Target, a YhcH/YjgK/YiaL family protein: MIYDTLNNLPNYLGMSDNLDAVIEFVMARDINNLPAGKTRIDGDKAVVTVSTVTPQTSDKALFQRRDDHLTLETDLEGSELFEVSLGELTPTRPADEAADLTVGTAGTSIAGMLCEGRFALYLAGEPYKSGLKAQGCGKLKKAVFSIELDEDEEAE

Starting design, a 64-residue minibinder: MEILRKLFRLSQKSYKEYKKNKNKKDLPRLRLFVFPKSDSFYVVVIIDKGKKKTKISIEEIKLK

Predicted complex (target, then binder):
């Protein structure tokens, strides 16, 4: 995972083309003005979803993993806790291949908070929980960026 | 910063290979964690070889 401030997003340019498109999109506008629902940044390769959610406690949430997407999450309103597993995800139901989503149980290895002006970038294959209830926060407005992995180009 | 970009690409490529062959033994997986500190990054690189011993490396990389 990458955990940083939104102002530092330009430091992560050059990692993937689809991530670059998301970084440029965020830096070119005030994302607080995005409409609720989906906005296509680059077709299906880069999509942002703005939603309002009620945060859950960790014991009621499942770990999620995407195999072919990066996920960049930031809070537009409110604060949340997150957890990341260094272990394997044990699925509790069949994978949703259309959504690139596997959910289940895993051991928590890292925990933190998304505060004002921060993001978490969850990498492909990382089990994580997000949108967890932070003290004093009963409602979250989130921007969640779905970012397809680049095609399998040669590493240097 | 080029080191971080290379580590990112390697971590994702290693997951793609792991995912294709997860039923085969000893396929390594590289995990990457980046946590900023004022003038640097903490970069945690984890090499997981499934049932074999996991290796962990923690590096500090200067921003400038």
């Amino acid at each position: 995972m990458i955990y940083d401030t939104l102002n530092n997003l330009p430091n992560y340019l050059g990692m993937s083309d689809n991530l670059d498109a998301v970084i440029e999109f965020v830096m070119a506008r005030d994302i607080n003005n995005l409409p609720a629902g989906k906005t296509r940044i680059d077709g299906d390769k880069a999509v942002v979803t703005v939603s309002t959610v009620t945060p859950q406690t960790s014991d009621k949430a499942l770990f999620q993993r995407r195999d072919d997407h990066l996920t960049l999450e930031t809070d537009l309103e409110g604060s949340e806790l997150f957890e990341v597993s260094l272990g394997e995800l044990t699925p509790t139901r069949p994978a949703d291949e259309a959504a690139d989503l596997t959910v289940g149980t895993a051991g928590t290895s890292i925990a933190g908070m998304l505060c004002e002006g921060r993001f978490a970038l969850y990498l492909a294959g990382e089990p994580y929980k997000s949108g967890l209830k932070a003290q004093g926060c009963g409602k979250l407005k989130k921007a969640v960026f779905s970012i397809e992995l680049d095609e399998d180009e040669e590493a240097e | 910063m080029e080191i971080l970009r290379k580590l990112f690409r390697l971590s994702q490529k290693s997951y793609k290979e792991y995912k294709k062959n997860k039923n085969k033994k000893d396929l390594p997986r590289l995990r990457l964690f980046v946590f900023p500190k004022s003038d640097s990054f903490y970069v945690v690189v984890i090499i997981d070889k499934g049932k074999k011993k996991t290796k962990i490396s923690i590096e500090e990389i200067k921003l400038k």

The binder's first helix lies across target Tyr12, Met15, Leu70 and Leu123 and reaches the loop carrying Asp67 and Asp68. Its first strand pairs with the target's N-terminal strand, Met1 to Tyr3, and also contacts target Leu86.

All structures and binding outcomes here come from computation, with no experimental measurement behind them. Substitutions are always in the binder, and each variant is compared with the reference, the best design up to that point.

## Variant 1: positions 19 and 41

Lys19 to Tyr comes with Phe41 to Gln. The lysine hydrogen-bonds to the backbone of target Asp67 and forms a salt bridge with Asp68, while the phenylalanine packs against target Tyr12.

The variant scores below the starting design. Tyr19 only rests against target Asp67, Gln41 has no stable contact, and the pose shifts. Losing either the charge pair or the nonpolar contact could be responsible.

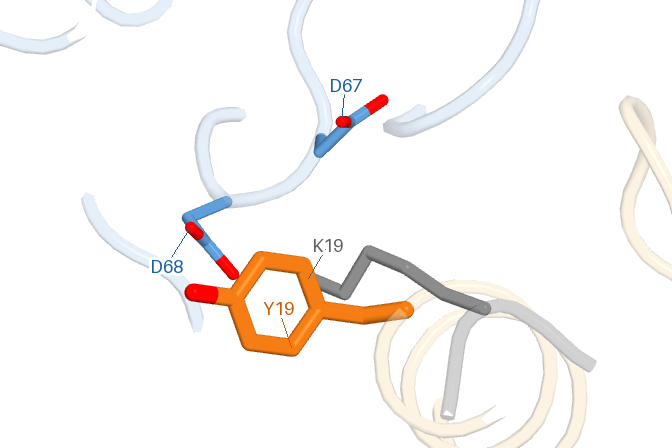
Lys19 to Tyr beside target Asp67 and Asp68, with the old side chain gray, the new one orange and target residues blue. Each close-up shows one of several predicted models, with close polar atoms joined by dashes; only those that persist from model to model count as bonds in the text.

## Variant 2: positions 12, 33, 41 and 53

The substitutions are Gln12 to Ile, Phe33 to Ile, Phe41 to Val and Lys53 to Ile. Gln12 hydrogen-bonds to the backbone of target Ala124, Phe33 contacts target Met1, Val84, Leu86 and Ile110, and Phe41 meets target Tyr12. Lys53 has no steady partner.

Predicted affinity increases, and this becomes the reference. Ile12 packs against target Leu149, Ile33 retains Met1 and Ile110, Val41 grazes Asp4 and Tyr12, and Ile53 stays clear. The new hydrophobic contact at position 12 may help, but the substitutions cannot be credited separately.

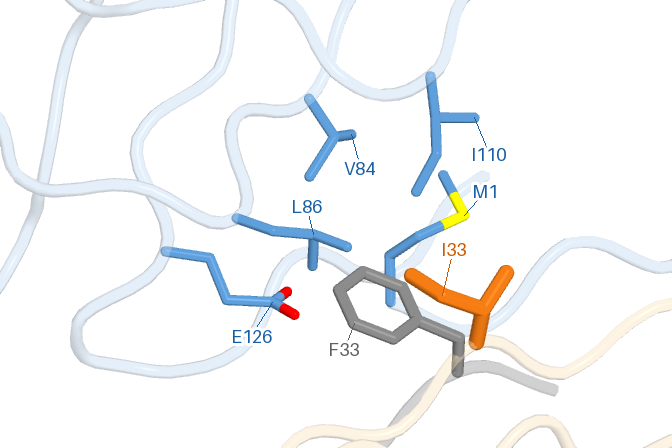
Phe33 to Ile with target Met1, Val84, Leu86 and Ile110.

## Variant 3: positions 1, 4, 12 and 35

This variant combines Met1 to Phe, Leu4 to Asn, Ile12 to Tyr and Phe35 to Arg. On the target, the methionine touches Asn11 and Tyr12, the leucine Tyr12 and Met15, and the isoleucine Leu149. The phenylalanine brushes Tyr3.

It is predicted to bind far worse, and no reliable pose emerges. A polar asparagine on the helix's hydrophobic face is one plausible cause among several.

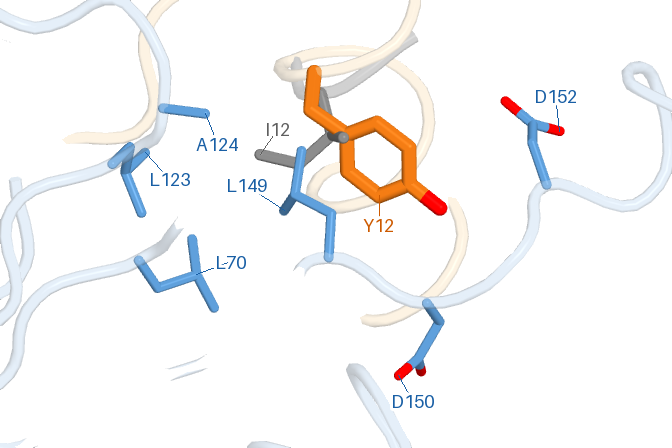
Ile12 to Tyr near target Leu70, Leu123, Ala124 and Leu149.

## Variant 4: positions 9 and 41

Arg9 to Val replaces a hydrogen-bond donor to the backbone of target Gly14. Val41 to Lys replaces a residue lightly touching target Asp4 and Tyr12.

Predicted affinity decreases. Val9 just reaches target Met15, and Lys41 finds no partner. Both the missing hydrogen bond and a charge beside the target's aromatic ring are possible explanations.

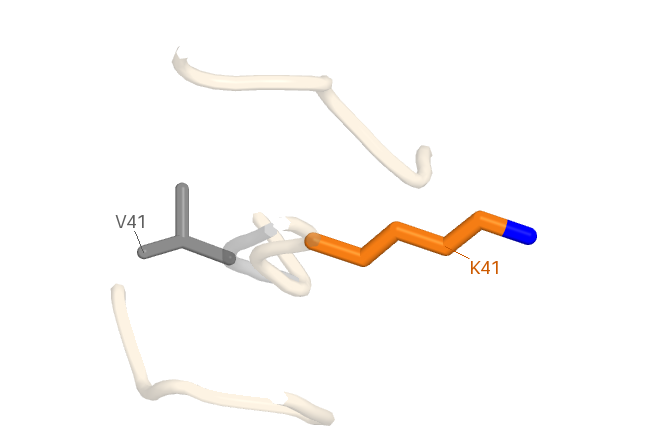
Val41 to Lys, with the old binder laid onto the new pose and no target residue close enough to draw.

## Variant 5: position 22

Lys22 to Arg changes a loop residue with no lasting target contact.

The substitution is predicted to be tolerated, scoring level with the reference. Arg22 also stays off the target and keeps the positive charge, so little change is expected.

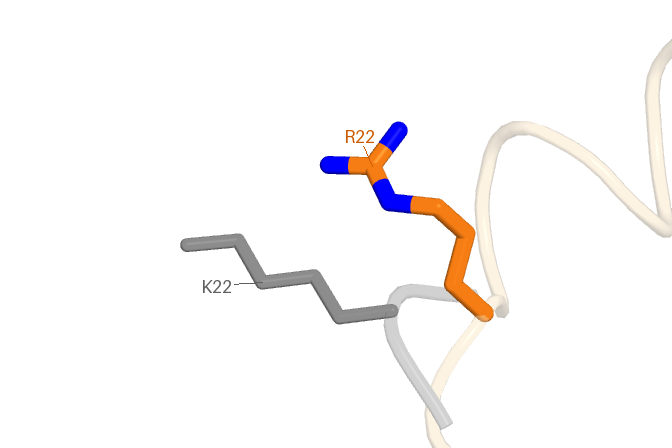
Lys22 to Arg, with no target residue near enough to show.

## Variant 6: position 63

Leu63 to Val shortens a side chain near the binder's C-terminus that packs against target Asn11.

This scores above the reference and replaces it. Val63 keeps the same contact, while binder Arg31 trades a hydrogen bond to the backbone of target Gly87 for one to Ser85. The gain belongs to this substitution, though the contacts do not clearly explain it.

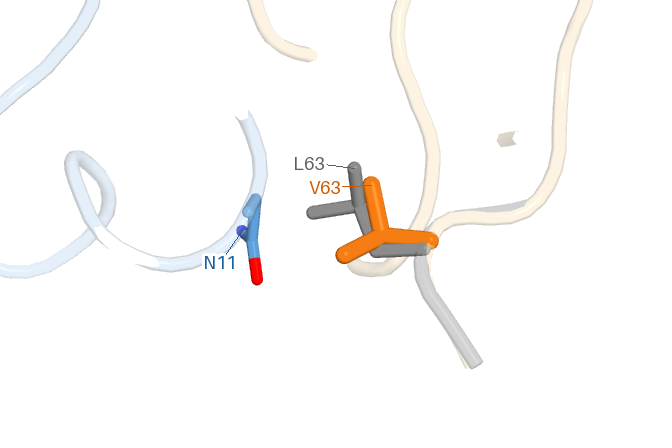
Leu63 to Val next to target Asn11.

## Variant 7: positions 4 and 29

Leu4 to Glu is paired with Arg29 to Tyr. The leucine lies against target Tyr12 and Met15, and the arginine hydrogen-bonds to the backbone of target Gly125.

The pair is predicted to be very damaging. Glu4 only skims target Met15, Tyr29 has no stable contact, and binder Ile33 loses target Met1. A carboxylate is costly to strip of water, so placing one against a hydrophobic patch is a likely problem.

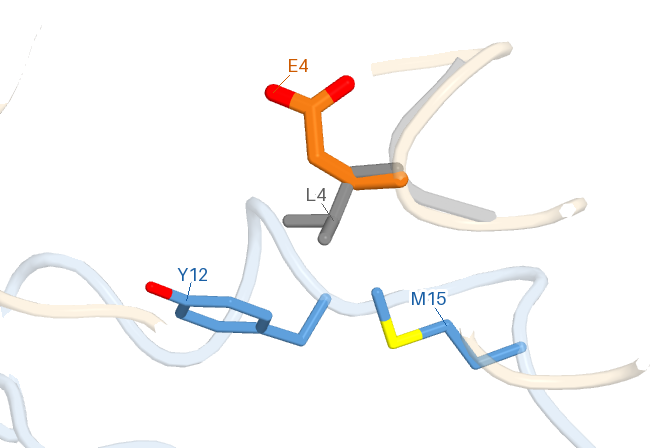
Leu4 to Glu with target Tyr12 and Met15.

## Variant 8: positions 9 and 34

Here the substitutions are Arg9 to Lys and Val34 to Ala. Arg9 bonds to the backbone of target Gly14, while Val34 pairs with the backbone of target Met1 and Tyr3 and packs against Ile2.

Predicted affinity is essentially unchanged. Ala34 keeps all those contacts, which makes sense for strand pairing done by the main chain. Lys9 gives up the hydrogen bond and lies against target Met15, so that bond seems dispensable and position 41 becomes the stronger suspect in variant 4.

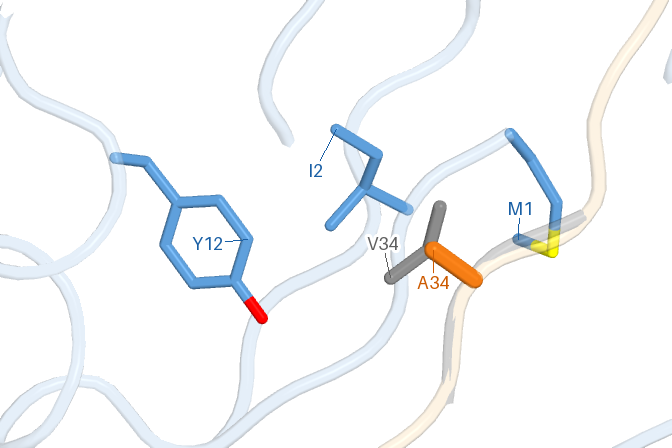
Val34 to Ala alongside target Met1, Ile2 and Tyr12.

## Variant 9: positions 4 and 18

Leu4 to Ile alters the contact with target Tyr12 and Met15. Tyr18 to Thr replaces a hydrogen-bond partner of target Glu88.

The variant scores about the same as the reference. Ile4 only brushes target Met15 and Thr18 is out of contact, though binder Tyr15 gains a hydrogen bond to target Arg65 and binder Lys16 a salt bridge to Asp68. Staying nonpolar may matter more at position 4 than packing exactly.

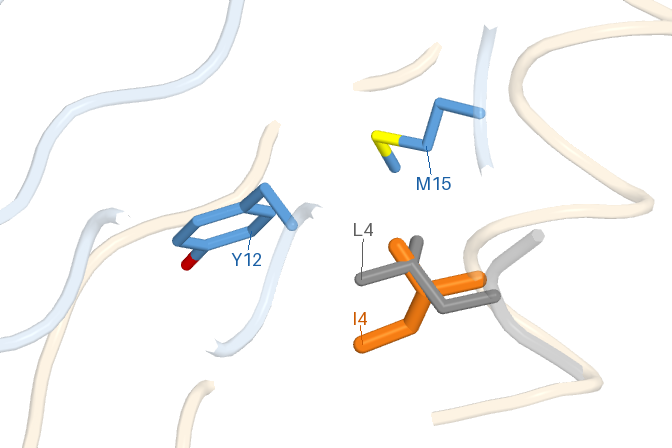
Leu4 to Ile against target Tyr12 and Met15.

## Variant 10: position 12

Ile12 to Met changes the helix residue that packs against target Leu149.

It is predicted to bind about as well. The longer Met12 reaches target Leu70 as well as Leu149, while binder Arg5 loses target Met15. The extra hydrophobic reach apparently brings no net benefit.

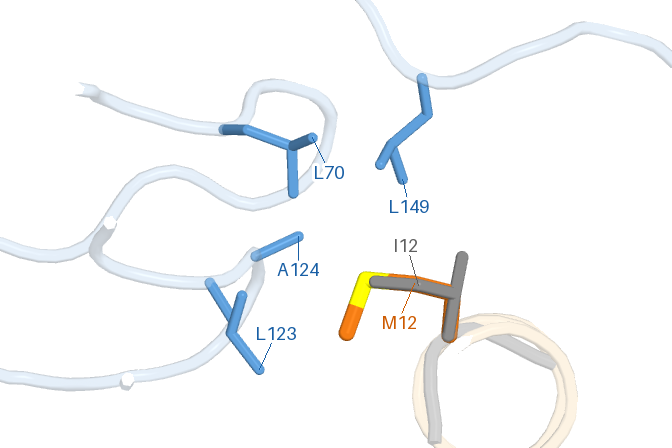
Ile12 to Met among target Leu70, Leu123, Ala124 and Leu149.

## Variant 11: position 16

Lys16 to Phe replaces a residue that lies against target Leu149 and hydrogen-bonds to the backbone of Asp150.

Predicted affinity holds steady. Phe16 rests against target Glu154 instead. The target's acidic tail may be flexible enough that no particular contact there is worth much.

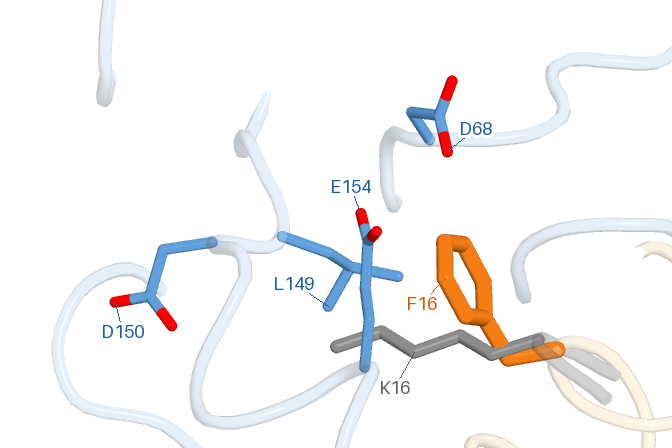
Lys16 to Phe near target Asp68, Leu149, Asp150 and Glu154.

## Variant 12: position 13

Lys13 to Ala trims a side chain in marginal contact with target Glu153.

The change is predicted to be neutral. Ala13 no longer reaches the target, but alanine suits a helix and the lost contact was probably worth little.

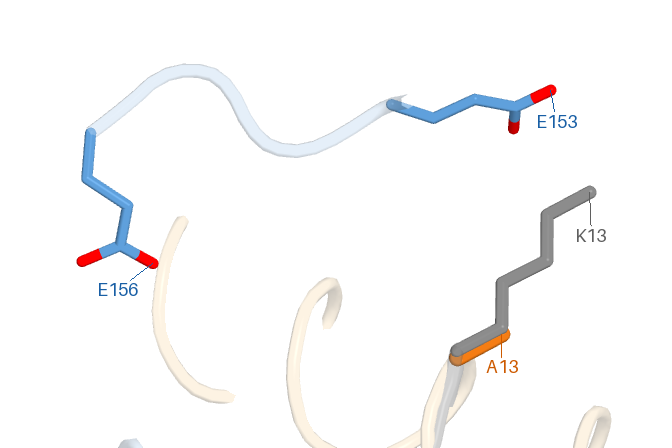
Lys13 to Ala with target Glu153 and Glu156.

## Variant 13: positions 41 and 51

Val41 to Ala accompanies Lys51 to Leu. The valine grazes target Asp4 and Tyr12, and the lysine packs against target Glu88.

This scores far below the reference. Ala41 loses touch with the target, while Leu51 still meets Glu88 without a complementary charge. These small contact changes hardly explain so large a drop. Valine favors strands more than alanine does, so it may also support the binder's own sheet.

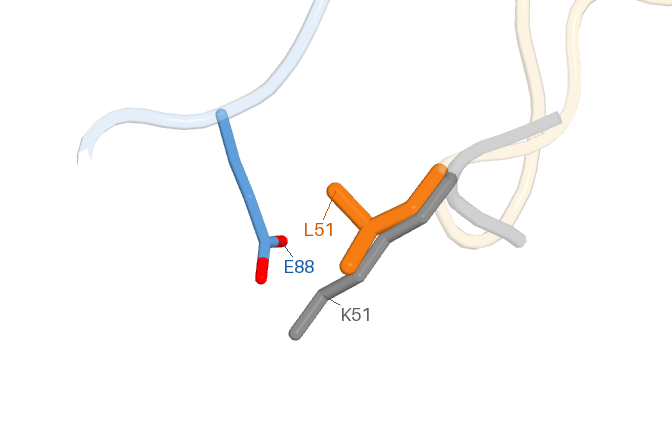
Lys51 to Leu beside target Glu88.

## Variant 14: position 29

Arg29 to Tyr now appears alone, again replacing the hydrogen-bond donor to the backbone of target Gly125.

It is predicted to be tolerated, with no real change. Tyr29 sits loosely by target Ala124, Gly125 and Glu126. Since the reference is the same as in variant 7, that large loss points to Leu4 to Glu.

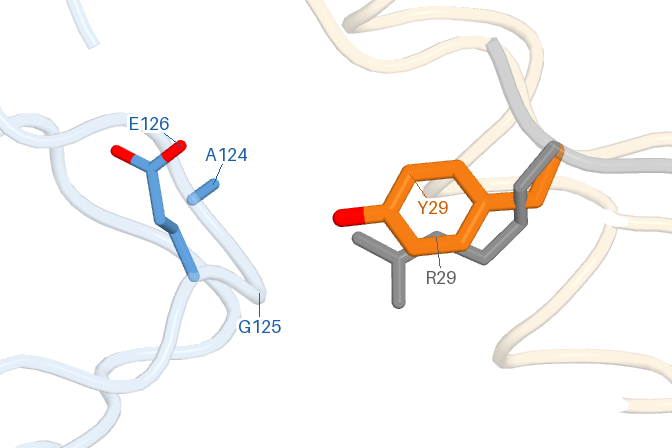
Arg29 to Tyr by target Ala124, Gly125 and Glu126.

## Variant 15: positions 8, 13, 35 and 36

The substitutions are Phe8 to Met, Lys13 to Ser, Phe35 to Tyr and Pro36 to Lys. Phe8 packs against target Met15, Leu70 and Leu123, and Pro36 against target Tyr3 and Asp4. Lys13 and Phe35 lightly touch target Glu153 and Tyr3, respectively.

Predicted affinity decreases sharply. Met8 contacts target Ile2, Tyr12 and Met15, leaving both leucines, and Ser13 has no partner. Tyr35 packs against target Tyr3, while Lys36 pairs with that residue's backbone and touches Asp4. Losing the ring from the hydrophobic patch is a likely cause, though not an isolated one.

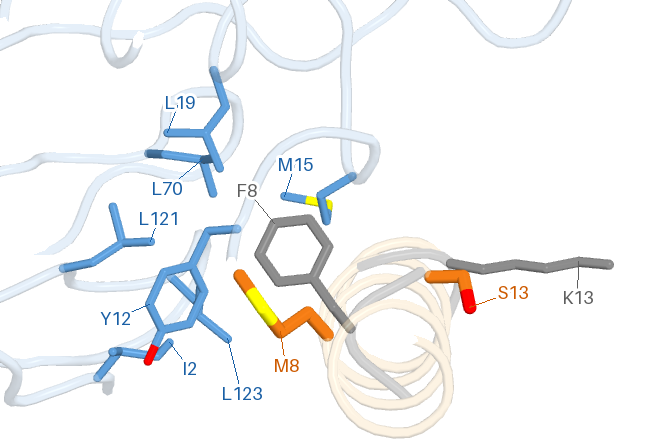
Phe8 to Met and Lys13 to Ser, with target residues including Tyr12, Met15, Leu70 and Leu123.

## Variant 16: position 31

Arg31 to Gln changes a strand residue that hydrogen-bonds to the backbone of target Ser85 and Leu86 and packs against Leu86.

The variant scores on a par with the reference. Gln31 keeps both the bond and the packing with target Leu86, suggesting that a neutral donor is enough here.

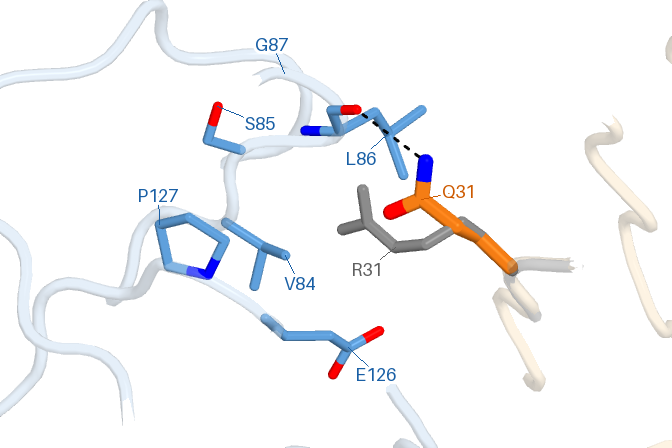
Arg31 to Gln near target Ser85, Leu86 and Glu126.

## Variant 17: positions 3, 12, 51 and 59

Ile3 to Leu, Ile12 to Gln, Lys51 to Gln and Glu59 to Tyr come together. Ile12 contacts target Leu149 and Lys51 target Glu88, while the others have no steady partner.

Predicted binding is about the same. Gln12 barely reaches target Leu149, Gln51 still meets Glu88, and Leu3 and Tyr59 stay clear. This weakens the case that Ile12 drove the gain in variant 2, or that losing the charge at position 51 explains variant 13.

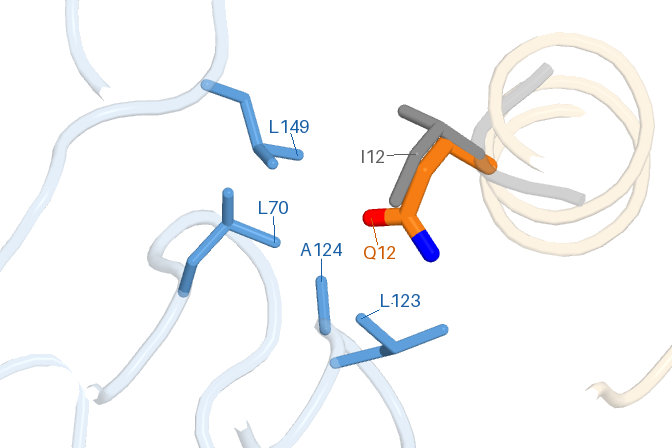
Ile12 to Gln with target Leu70, Leu123, Ala124 and Leu149.

## Variant 18: positions 27 and 48

Leu27 to Val changes a loop residue with no stable target contact. Asp48 to Thr changes a strand residue that brushes target Leu86.

The pair is predicted to be advantageous and is carried forward. Neither new residue contacts the target steadily, though binder Arg31 now packs against target Glu126. Asp48 lay near target Glu88 in the starting design, so relief of charge repulsion is plausible, but Val27 may contribute too.

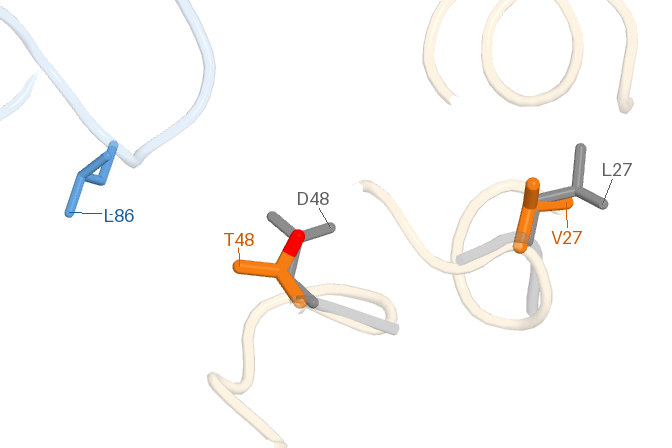
Asp48 to Thr and Leu27 to Val, with target Leu86.

## Variant 19: positions 8, 12, 15 and 31

This variant has Phe8 to Met, Ile12 to Trp, Tyr15 to Arg and Arg31 to Tyr. On the target, Phe8 contacts Met15, Leu70 and Leu123, and Ile12 contacts Leu149. Tyr15 hydrogen-bonds to target Asp67 and lies over Ala124 and Gly125. Arg31 bonds to the backbone of target Ser85, packs against Leu86 and forms a salt bridge with Glu126.

It is predicted to bind much worse, with no dependable pose to inspect. Met8 again accompanies a large loss, but the bulky Trp12 or the other substitutions could also be responsible.

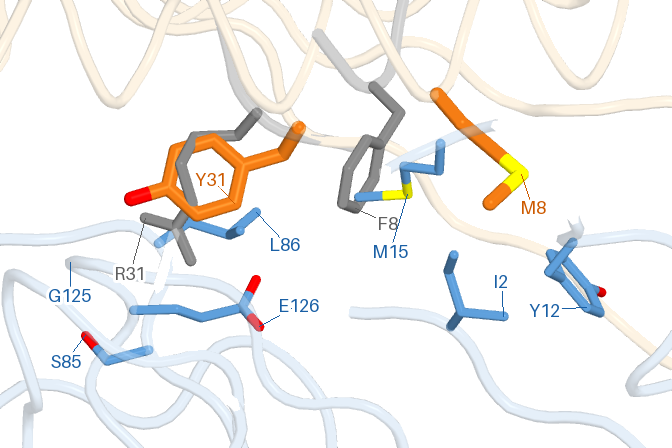
Arg31 to Tyr and Phe8 to Met, with target residues including Met15, Ser85, Leu86 and Glu126.

## What the target wants

The best design is variant 18: MEILRKLFRLSIKSYKEYKKNKNKKDVPRLRLIVFPKSDSVYVVVIITKGKKITKISIEEIKVK

It carries Gln12 to Ile, Leu27 to Val, Phe33 to Ile, Phe41 to Val, Asp48 to Thr, Lys53 to Ile and Leu63 to Val. It scores far above the starting design, with a confidently predicted interface.

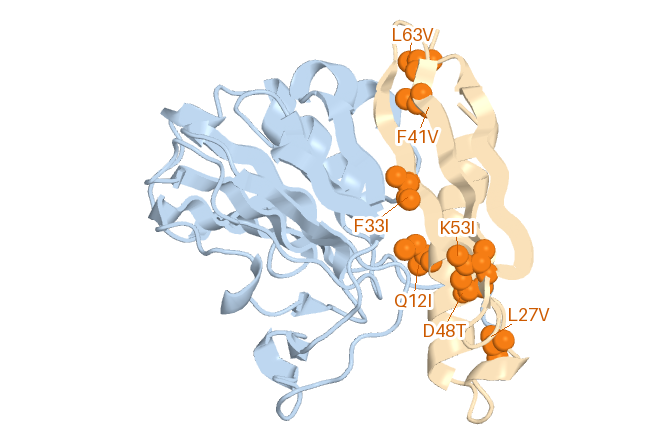
The final complex, with the target pale blue, the binder pale orange and side chains that differ from the start as orange spheres.

The predictions favor a hydrophobic helix face over target Tyr12, Met15, Leu70 and Leu123, with Leu or Ile at binder position 4 and probably Phe at 8. They also favor backbone pairing of binder residues 32 and 34 with the target's N-terminal strand, where Val or Ala serves at 34, alongside a nonpolar residue at 33.

Binder Tyr15 and Lys19 supply polar contacts to target Asp67 and Asp68, though neither is tested alone. Arg or Gln at 31 can bond to the target backbone around Leu86. Val is preferred to Leu at 63, and a neutral residue at 48 may suit the nearby target Glu88. Binder positions 13, 16, 22 and 29 accept single substitutions, and 12 takes Ile, Met or Gln.

The clearest thing to avoid is a negative charge at binder position 4. Met at 8, large aromatics at 12, and Gln, Lys or Ala at 41 appear only in variants predicted to bind worse, although always together with other substitutions.